The target was a chemoreceptor zinc-binding domain-containing protein from Candidatus Competibacteraceae, possibly a single domain of it, and the binder was an antibody Fv.

Target sequence: MPQLINQFINAHLQWISKLTASIYGGQIPDRDTASVDNVCALGKWIHGEGNQLHGNVKGFAELREKHRQFHLAVGQVIDLVNANKVDEAKVEMASGKFRQISGEVVNLLSRLRNSIKGVDMAQ

Starting binder: VH: EVKLVESGGGLVKPGGSLKLSCAASGFTISNYWMSWVRQTPEKRLEWVATILRNGGNTYSLDSVKGRFTFFRDNARNTLYLQMSSLRSEDTAMYFCSRLLEFGGADYWGQGTLVTVSS VL: DVLMTQTPLSLPVGLGDQASISCRSSQSLLFVGIFNFLEWYLQKPGQSPKLLIYKASNRDSGVPDRFSGSGSGTDFTLKISRVEAEDLGVYYCFQSEFTPKTFGGGTKLEIK

Computed backbone of the complex, before any changes:
């Protein structure tokens, strides 16, 4: 379980890298796929096995909501990049709503990892 | 082979105009951000502009806004720089470059010299 | 504008020596706590600049591993572990985080 949550944190940070690349001339992620919360590994876990095993753990419902909000914010950054509003996308990622939500998701994942003390349910 | 070739430089009087070209081969310019960088006679490098993929937005030095126009001709795979109201401080070797993701300029042309002198 | 300060302005070295070039920016180049938008370029005599390092520490394809970049935020270093004759030229740091994007003043590497 702690290793699985670490994998979710790493995947979350990869979204930051993908969005940063798109802001600096790289590939732009598909808006429709990136903006939904049920396609990525964390989203599948939250809506399936994670909910079954840990749905009553303190903060799980908040994690689900913040993860949903994160993917909406990802979509909003992609919209700015597609509109050639690169400076606005930079501000959003550095200090805007995206930055705030991203930090909250990582914090909630870290708390969940600590609450599941030493049990590796996702091996 | 990726290649960039600038042309159109020359000697021009202050207040004059000049159009630079950057012909690309080995890649499609519409897929990349592109940049203009100039080097002064004192060998100082100065970023001039970044031209985004869709051709609509250009980020440039404030000192060239209103005087320099940047555009693409995707059919000719060529980047253009139209200069007007040229000043002596615009004297430089002008390079175009291709930008990678995360901003690195991985290919540069050999440059074209612009001299603004009375 | 972000001021990029390189030191030294001129660096004479013997072949095989280590060389170290410093670049300091007037503002942090660290984006979202992860990416430093700092690049290093080499311009050999009579040539256009060539990319050596991007994101402060990533070598471009084909750049020898004797070149290494380090640092974060405002302080950055380019090291050449064993200087070779083909390393002669002027080294420029470049920040791509802020508009206008800005170069350092250059460091001329000279063989003694």

The site was mostly helical. One stretch ran from Ile16 to Tyr24 and continued into a loop bearing Gly25, Gly26 and Ile28. Another ran from Val81 to Arg99, offering polar groups at Asn82, Asn84, Asp87 and Lys90 and nonpolar surface at Val86, Met93 and Ala94.

Binder residues carry the prefix H: or L: for the heavy or light chain, and target residues carry none. Numbering is sequential along each chain and follows no antibody scheme. Every structure and change in binding here was computed, not measured.

Round 1 tried H:Leu100Ser on the starting design, and the binder's predicted hold on the target tightened. This position in the third heavy-chain binding loop, CDR-H3, only grazed Tyr24 with either side chain. The differences lay elsewhere: H:Gly103 gained a backbone-to-backbone hydrogen bond with Tyr24, and L:Phe31 traded contact with Ala94 for Met93. The smaller serine may have let the loop settle more closely against the target. This variant became the running best.

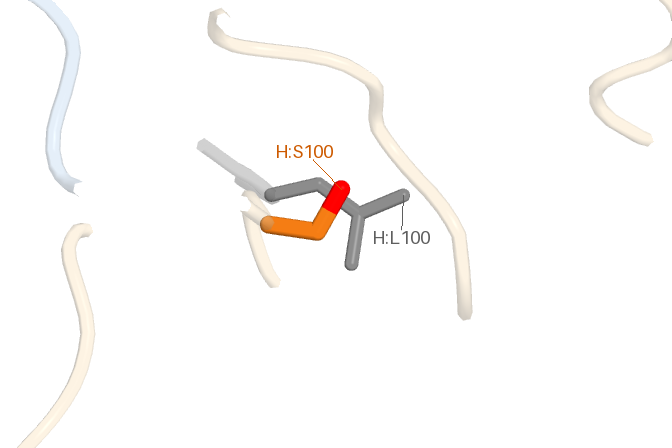
H:Leu100Ser is shown with the old side chain in gray and the new in orange, while target residues, blue in the close-ups, are here too distant to be drawn. Dashes in these pictures mark polar contacts in a single prediction; the text follows the consensus of the predictions, so the two can differ.

In round 2, H:Ala105Leu seemed not to matter for predicted binding. Neither alanine nor leucine made lasting contact with the target from this CDR-H3 position, so the added hydrophobic surface presumably had no partner there. The alanine was kept.

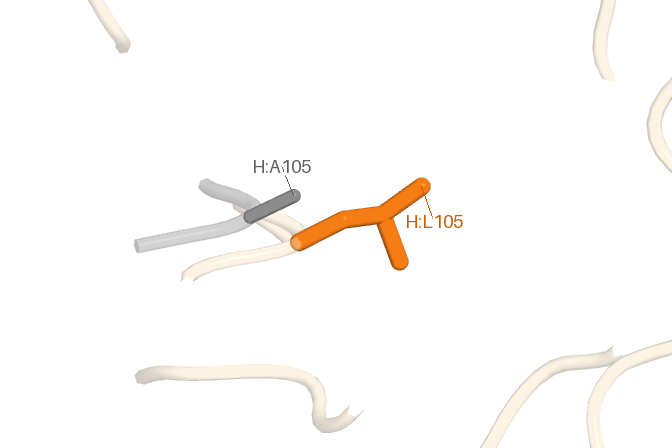
H:Ala105Leu is shown, with no target residue near enough to draw.

Round 3 introduced H:Gly103Asp, giving a far weaker predicted hit than the running best. The glycine had hydrogen-bonded to Tyr24 backbone to backbone, and with aspartate the binder could no longer be placed reliably. Glycine permits close approaches and backbone angles that other residues find difficult, so a charged side chain may have crowded or distorted the loop. The substitution was dropped.

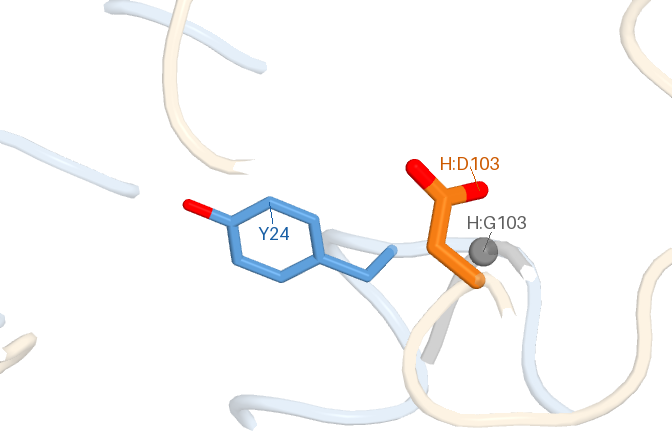
H:Gly103Asp is shown beside target Tyr24.

Round 4 combined L:Val32Leu with L:Glu97Leu, and modelled binding worsened greatly. In the running best, L:Val32 rested against Met93 and Ala94 and hydrogen-bonded through its backbone to Arg99, while L:Glu97 hydrogen-bonded to Tyr24. The variant gave no trustworthy arrangement to compare. A leucine side chain cannot replace glutamate's hydrogen bond, which was one plausible cost, but the different branching at L:32 could also have contributed. Neither substitution was retained.

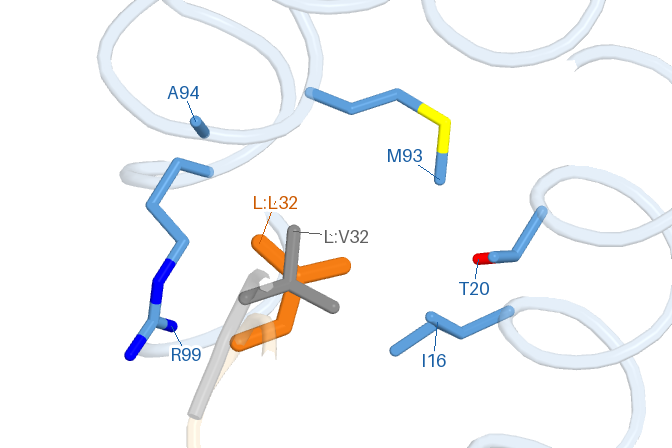
L:Val32Leu is shown with target Ile16, Thr20, Met93, Ala94 and Arg99.

The change in round 5 was L:Val32Ile, and it was predicted to stabilize binding. Isoleucine kept the CDR-L1 contacts with Met93 and Ala94, although the backbone hydrogen bond to Arg99 disappeared. Across the interface, H:Arg53 gained contact with Ile28. Isoleucine preserves valine's branch next to the backbone while adding a carbon, so it may have filled this nonpolar patch better. It was carried forward alongside H:Leu100Ser.

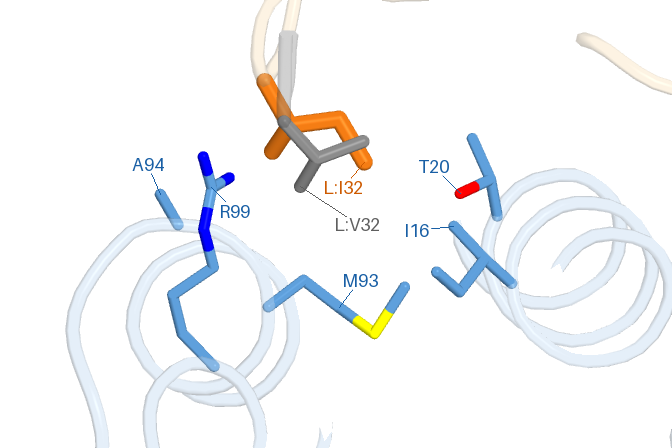
L:Val32Ile is shown among target Ile16, Thr20, Met93, Ala94 and Arg99.

With H:Asn57Thr in round 6, the computed hold on the target was essentially unchanged. The CDR-H2 asparagine had leaned on Asn84 and hydrogen-bonded to its backbone. Threonine also touched and hydrogen-bonded to Asn84, suggesting that either small polar side chain could do this job. The running best stayed as it was.

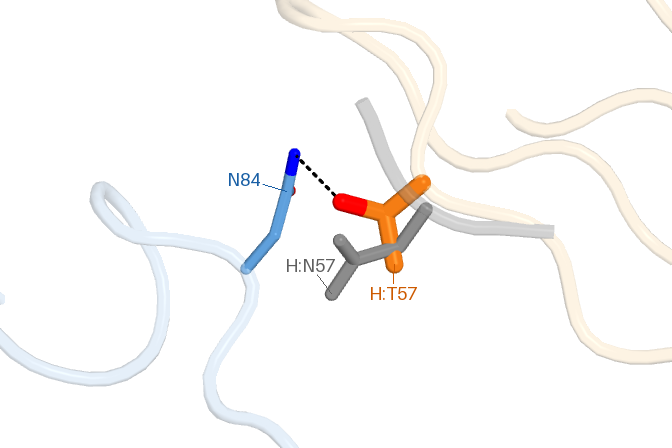
H:Asn57Thr is shown next to target Asn84.

In round 7, H:Ser100Glu seemed to hurt predicted binding. Serine had lightly brushed Tyr24, Gly25 and Gly26, whereas glutamate brushed only Tyr24. H:Tyr59 actually gained packing and a hydrogen bond with Asp87, so the contacts did not readily explain the decline. Since serine had outperformed both leucine and glutamate, small size looked like the useful property at H:100, and the serine stayed.

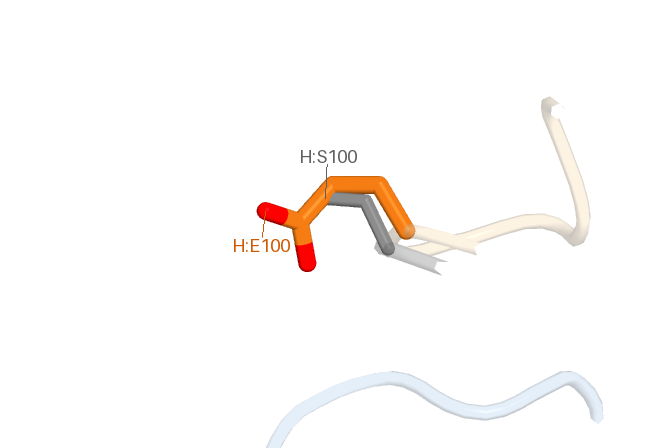
H:Ser100Glu is shown, with no target residue within drawing distance.

Round 8 paired H:Arg53Gly with L:Phe35Met, and the binder was predicted to be a much weaker hit than the running best. The arginine had hydrogen-bonded to the backbones of Gly25 and Gly26 and lain against Ile28, while the phenylalanine had covered Ser17 and Thr20. Afterwards the binder's position was uncertain. Glycine removed a long hydrogen-bond donor suited to exposed loop backbone, and methionine replaced a rigid ring with a flexible chain. Either could have been costly, and both were discarded.

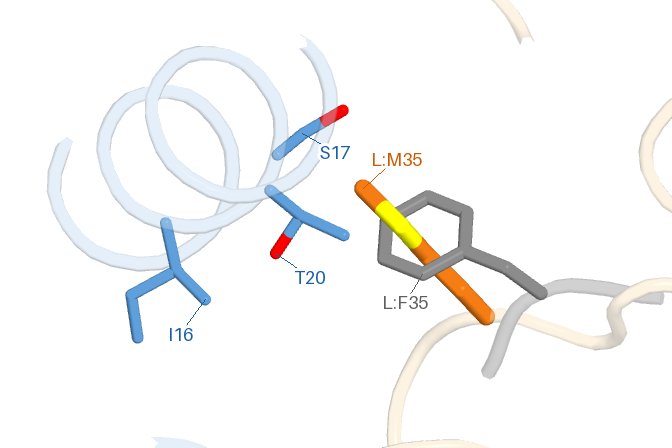
L:Phe35Met is shown with target Ile16, Ser17 and Thr20.

Round 9 made L:Phe31Leu and L:Phe37Tyr together, and computed binding worsened sharply. Both CDR-L1 rings had pressed against Thr20 and Tyr24, with L:Phe31 also reaching Lys90 and Met93. No dependable model of the new complex emerged. Leucine may have covered too little surface, or the tyrosine hydroxyl may have lacked room or a partner, but the pairing left these possibilities unresolved. Neither change was kept.

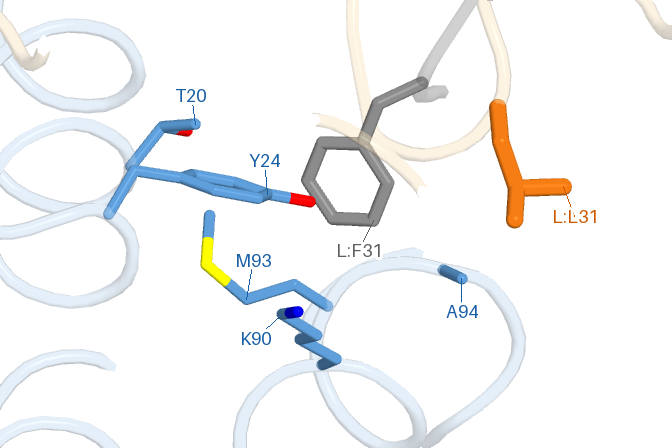
L:Phe31Leu is shown with target Thr20, Tyr24, Lys90, Met93 and Ala94.

The substitution in round 10, L:Ile32Arg, was predicted to be strongly destabilizing for binding. Isoleucine had sat against Met93 and Ala94, and with arginine the binder found no convincing placement. A long, positively charged side chain probably suited this nonpolar patch poorly, especially with the target's Arg99 nearby. Isoleucine remained.

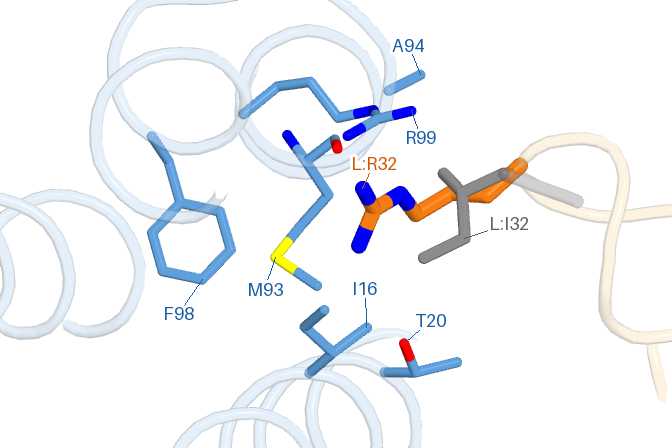
L:Ile32Arg is shown with target Ile16, Thr20, Met93, Ala94, Phe98 and Arg99.

With H:Phe102Glu in round 11, the modelled hold on the target loosened. The ring had lain on Thr20 and Ala21, whereas glutamate made no persistent contact. H:Gly103 also lost its backbone hydrogen bond with Tyr24, and H:Arg53 lost touch with Ile28. Small helix side chains can offer a shelf for an aromatic ring, and that packing may have steadied the surrounding interface. The phenylalanine was retained.

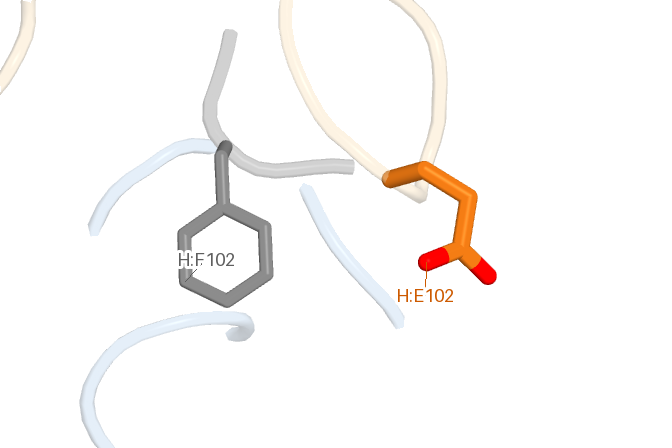
H:Phe102Glu is shown with the old binder laid onto the new pose and no target residue close enough to draw.

In round 12, H:Asn54Tyr and L:Phe37Ile together seemed to help predicted binding. H:Asn54 had by then only skimmed Asn82 and Asn84, and the longer tyrosine formed a hydrogen bond with Asn82. At L:37, isoleucine kept the contact with Tyr24 but gave up Thr20. Elsewhere, H:Asn57 and the backbone of H:Arg53 gained hydrogen bonds to Asn84, and L:Glu97 formed a salt bridge with Lys90. The richer polar network may have accounted for the gain, though neither substitution could be credited alone. Both entered the running best.

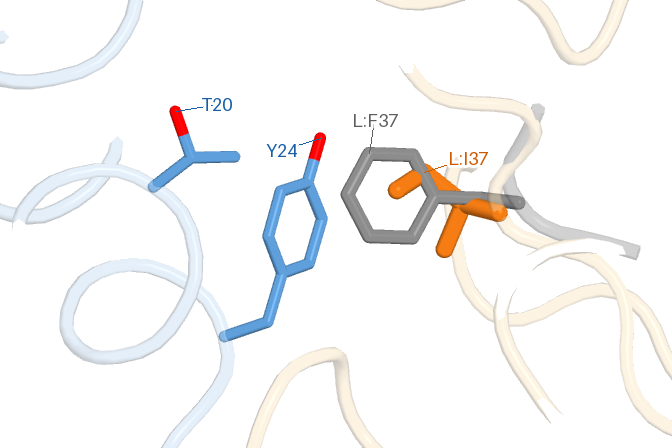
L:Phe37Ile is shown beside target Thr20 and Tyr24.

Round 13 tried H:Arg53Ile with H:Gly103Ser, yielding a weaker predicted hit than the running best. Isoleucine made none of arginine's contacts with Gly25, Gly26, Ile28 or Asn84. Serine preserved glycine's backbone hydrogen bond with Tyr24 and also bonded to that backbone through its side chain. Hydrogen bonds around Asn84 rearranged and H:Tyr59 gained contact with Asp87, while H:Tyr54 lost its bond to Asn82 and L:Phe31 left Met93. Losing the arginine looked the likelier cause, but a cost from serine could not be excluded. Both were set aside.

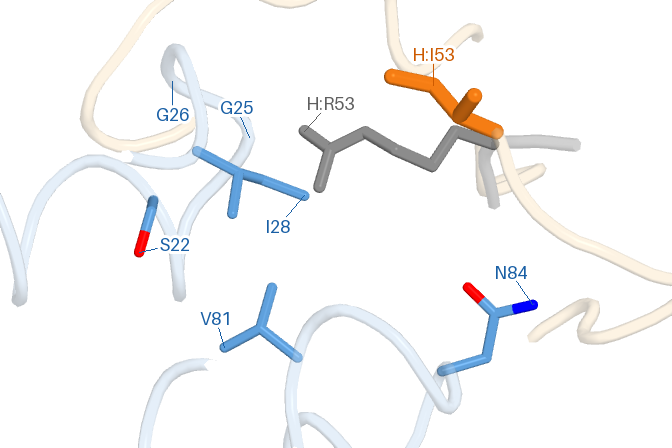
H:Arg53Ile is shown with target Ser22, Gly25, Gly26, Ile28, Val81 and Asn84.

Round 14 brought H:Trp33Met, and predicted binding improved. The CDR-H1 tryptophan had spanned Ile23, Tyr24, Gly25 and Val86, whereas methionine touched only Tyr24 and Gly25. H:Asn57 also stopped packing against Asn84. In exchange, H:Arg53 gained contact with Gly25 and a hydrogen bond to the Ser22 backbone, and H:Ser100 gained a backbone-to-backbone bond with Gly26. The slimmer, flexible side chain may have let its neighbours approach the target loop more closely. This substitution was kept.

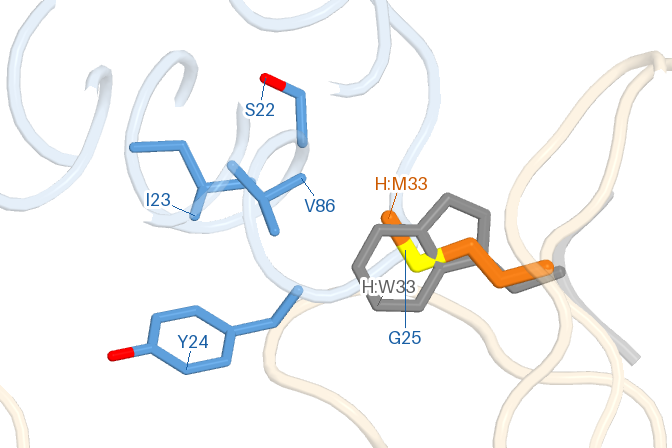
H:Trp33Met is shown with target Ser22, Ile23, Tyr24, Gly25 and Val86.

The overall best design carried H:Trp33Met, H:Asn54Tyr, H:Leu100Ser, L:Val32Ile and L:Phe37Ile, and it was predicted to bind far better than the start, with a confidently modelled interface.

Final binder: VH: EVKLVESGGGLVKPGGSLKLSCAASGFTISNYMMSWVRQTPEKRLEWVATILRYGGNTYSLDSVKGRFTFFRDNARNTLYLQMSSLRSEDTAMYFCSRLSEFGGADYWGQGTLVTVSS VL: DVLMTQTPLSLPVGLGDQASISCRSSQSLLFIGIFNILEWYLQKPGQSPKLLIYKASNRDSGVPDRFSGSGSGTDFTLKISRVEAEDLGVYYCFQSEFTPKTFGGGTKLEIK

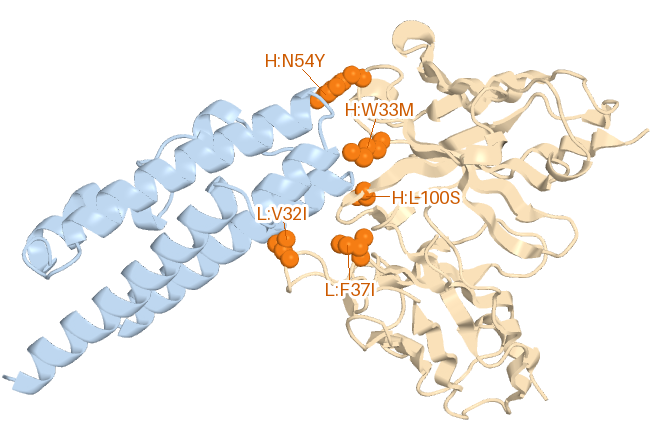
The whole final complex is shown with the target in pale blue, the binder in pale orange and the side chains that differ from the start as orange spheres.

Against this target, the predictions favored nonpolar cover for the helices. That meant an aromatic ring at H:102 over Thr20 and Ala21, and isoleucine at L:32 against Met93 and Ala94. L:Phe31 and L:Phe35 added packing around Thr20, L:Ile37 met Tyr24, and L:Glu97 bonded to Tyr24 and Lys90. Around the target's loops, the favored design supplied hydrogen bonds: H:Arg53 to the backbone near Gly25, H:Tyr54 to Asn82, and a small polar residue at H:57 to Asn84. Of these positions, only H:102, L:32 and H:57 were varied alone, so the other preferences were less certain.

The predictions also favored modest bulk near Tyr24 and Gly25, with methionine at H:33, serine at H:100 and glycine at H:103. They argued against acidic side chains at H:100, H:102 and H:103, against arginine at L:32 and, more tentatively, against giving up H:Arg53, L:Phe31, L:Phe35 or L:Glu97.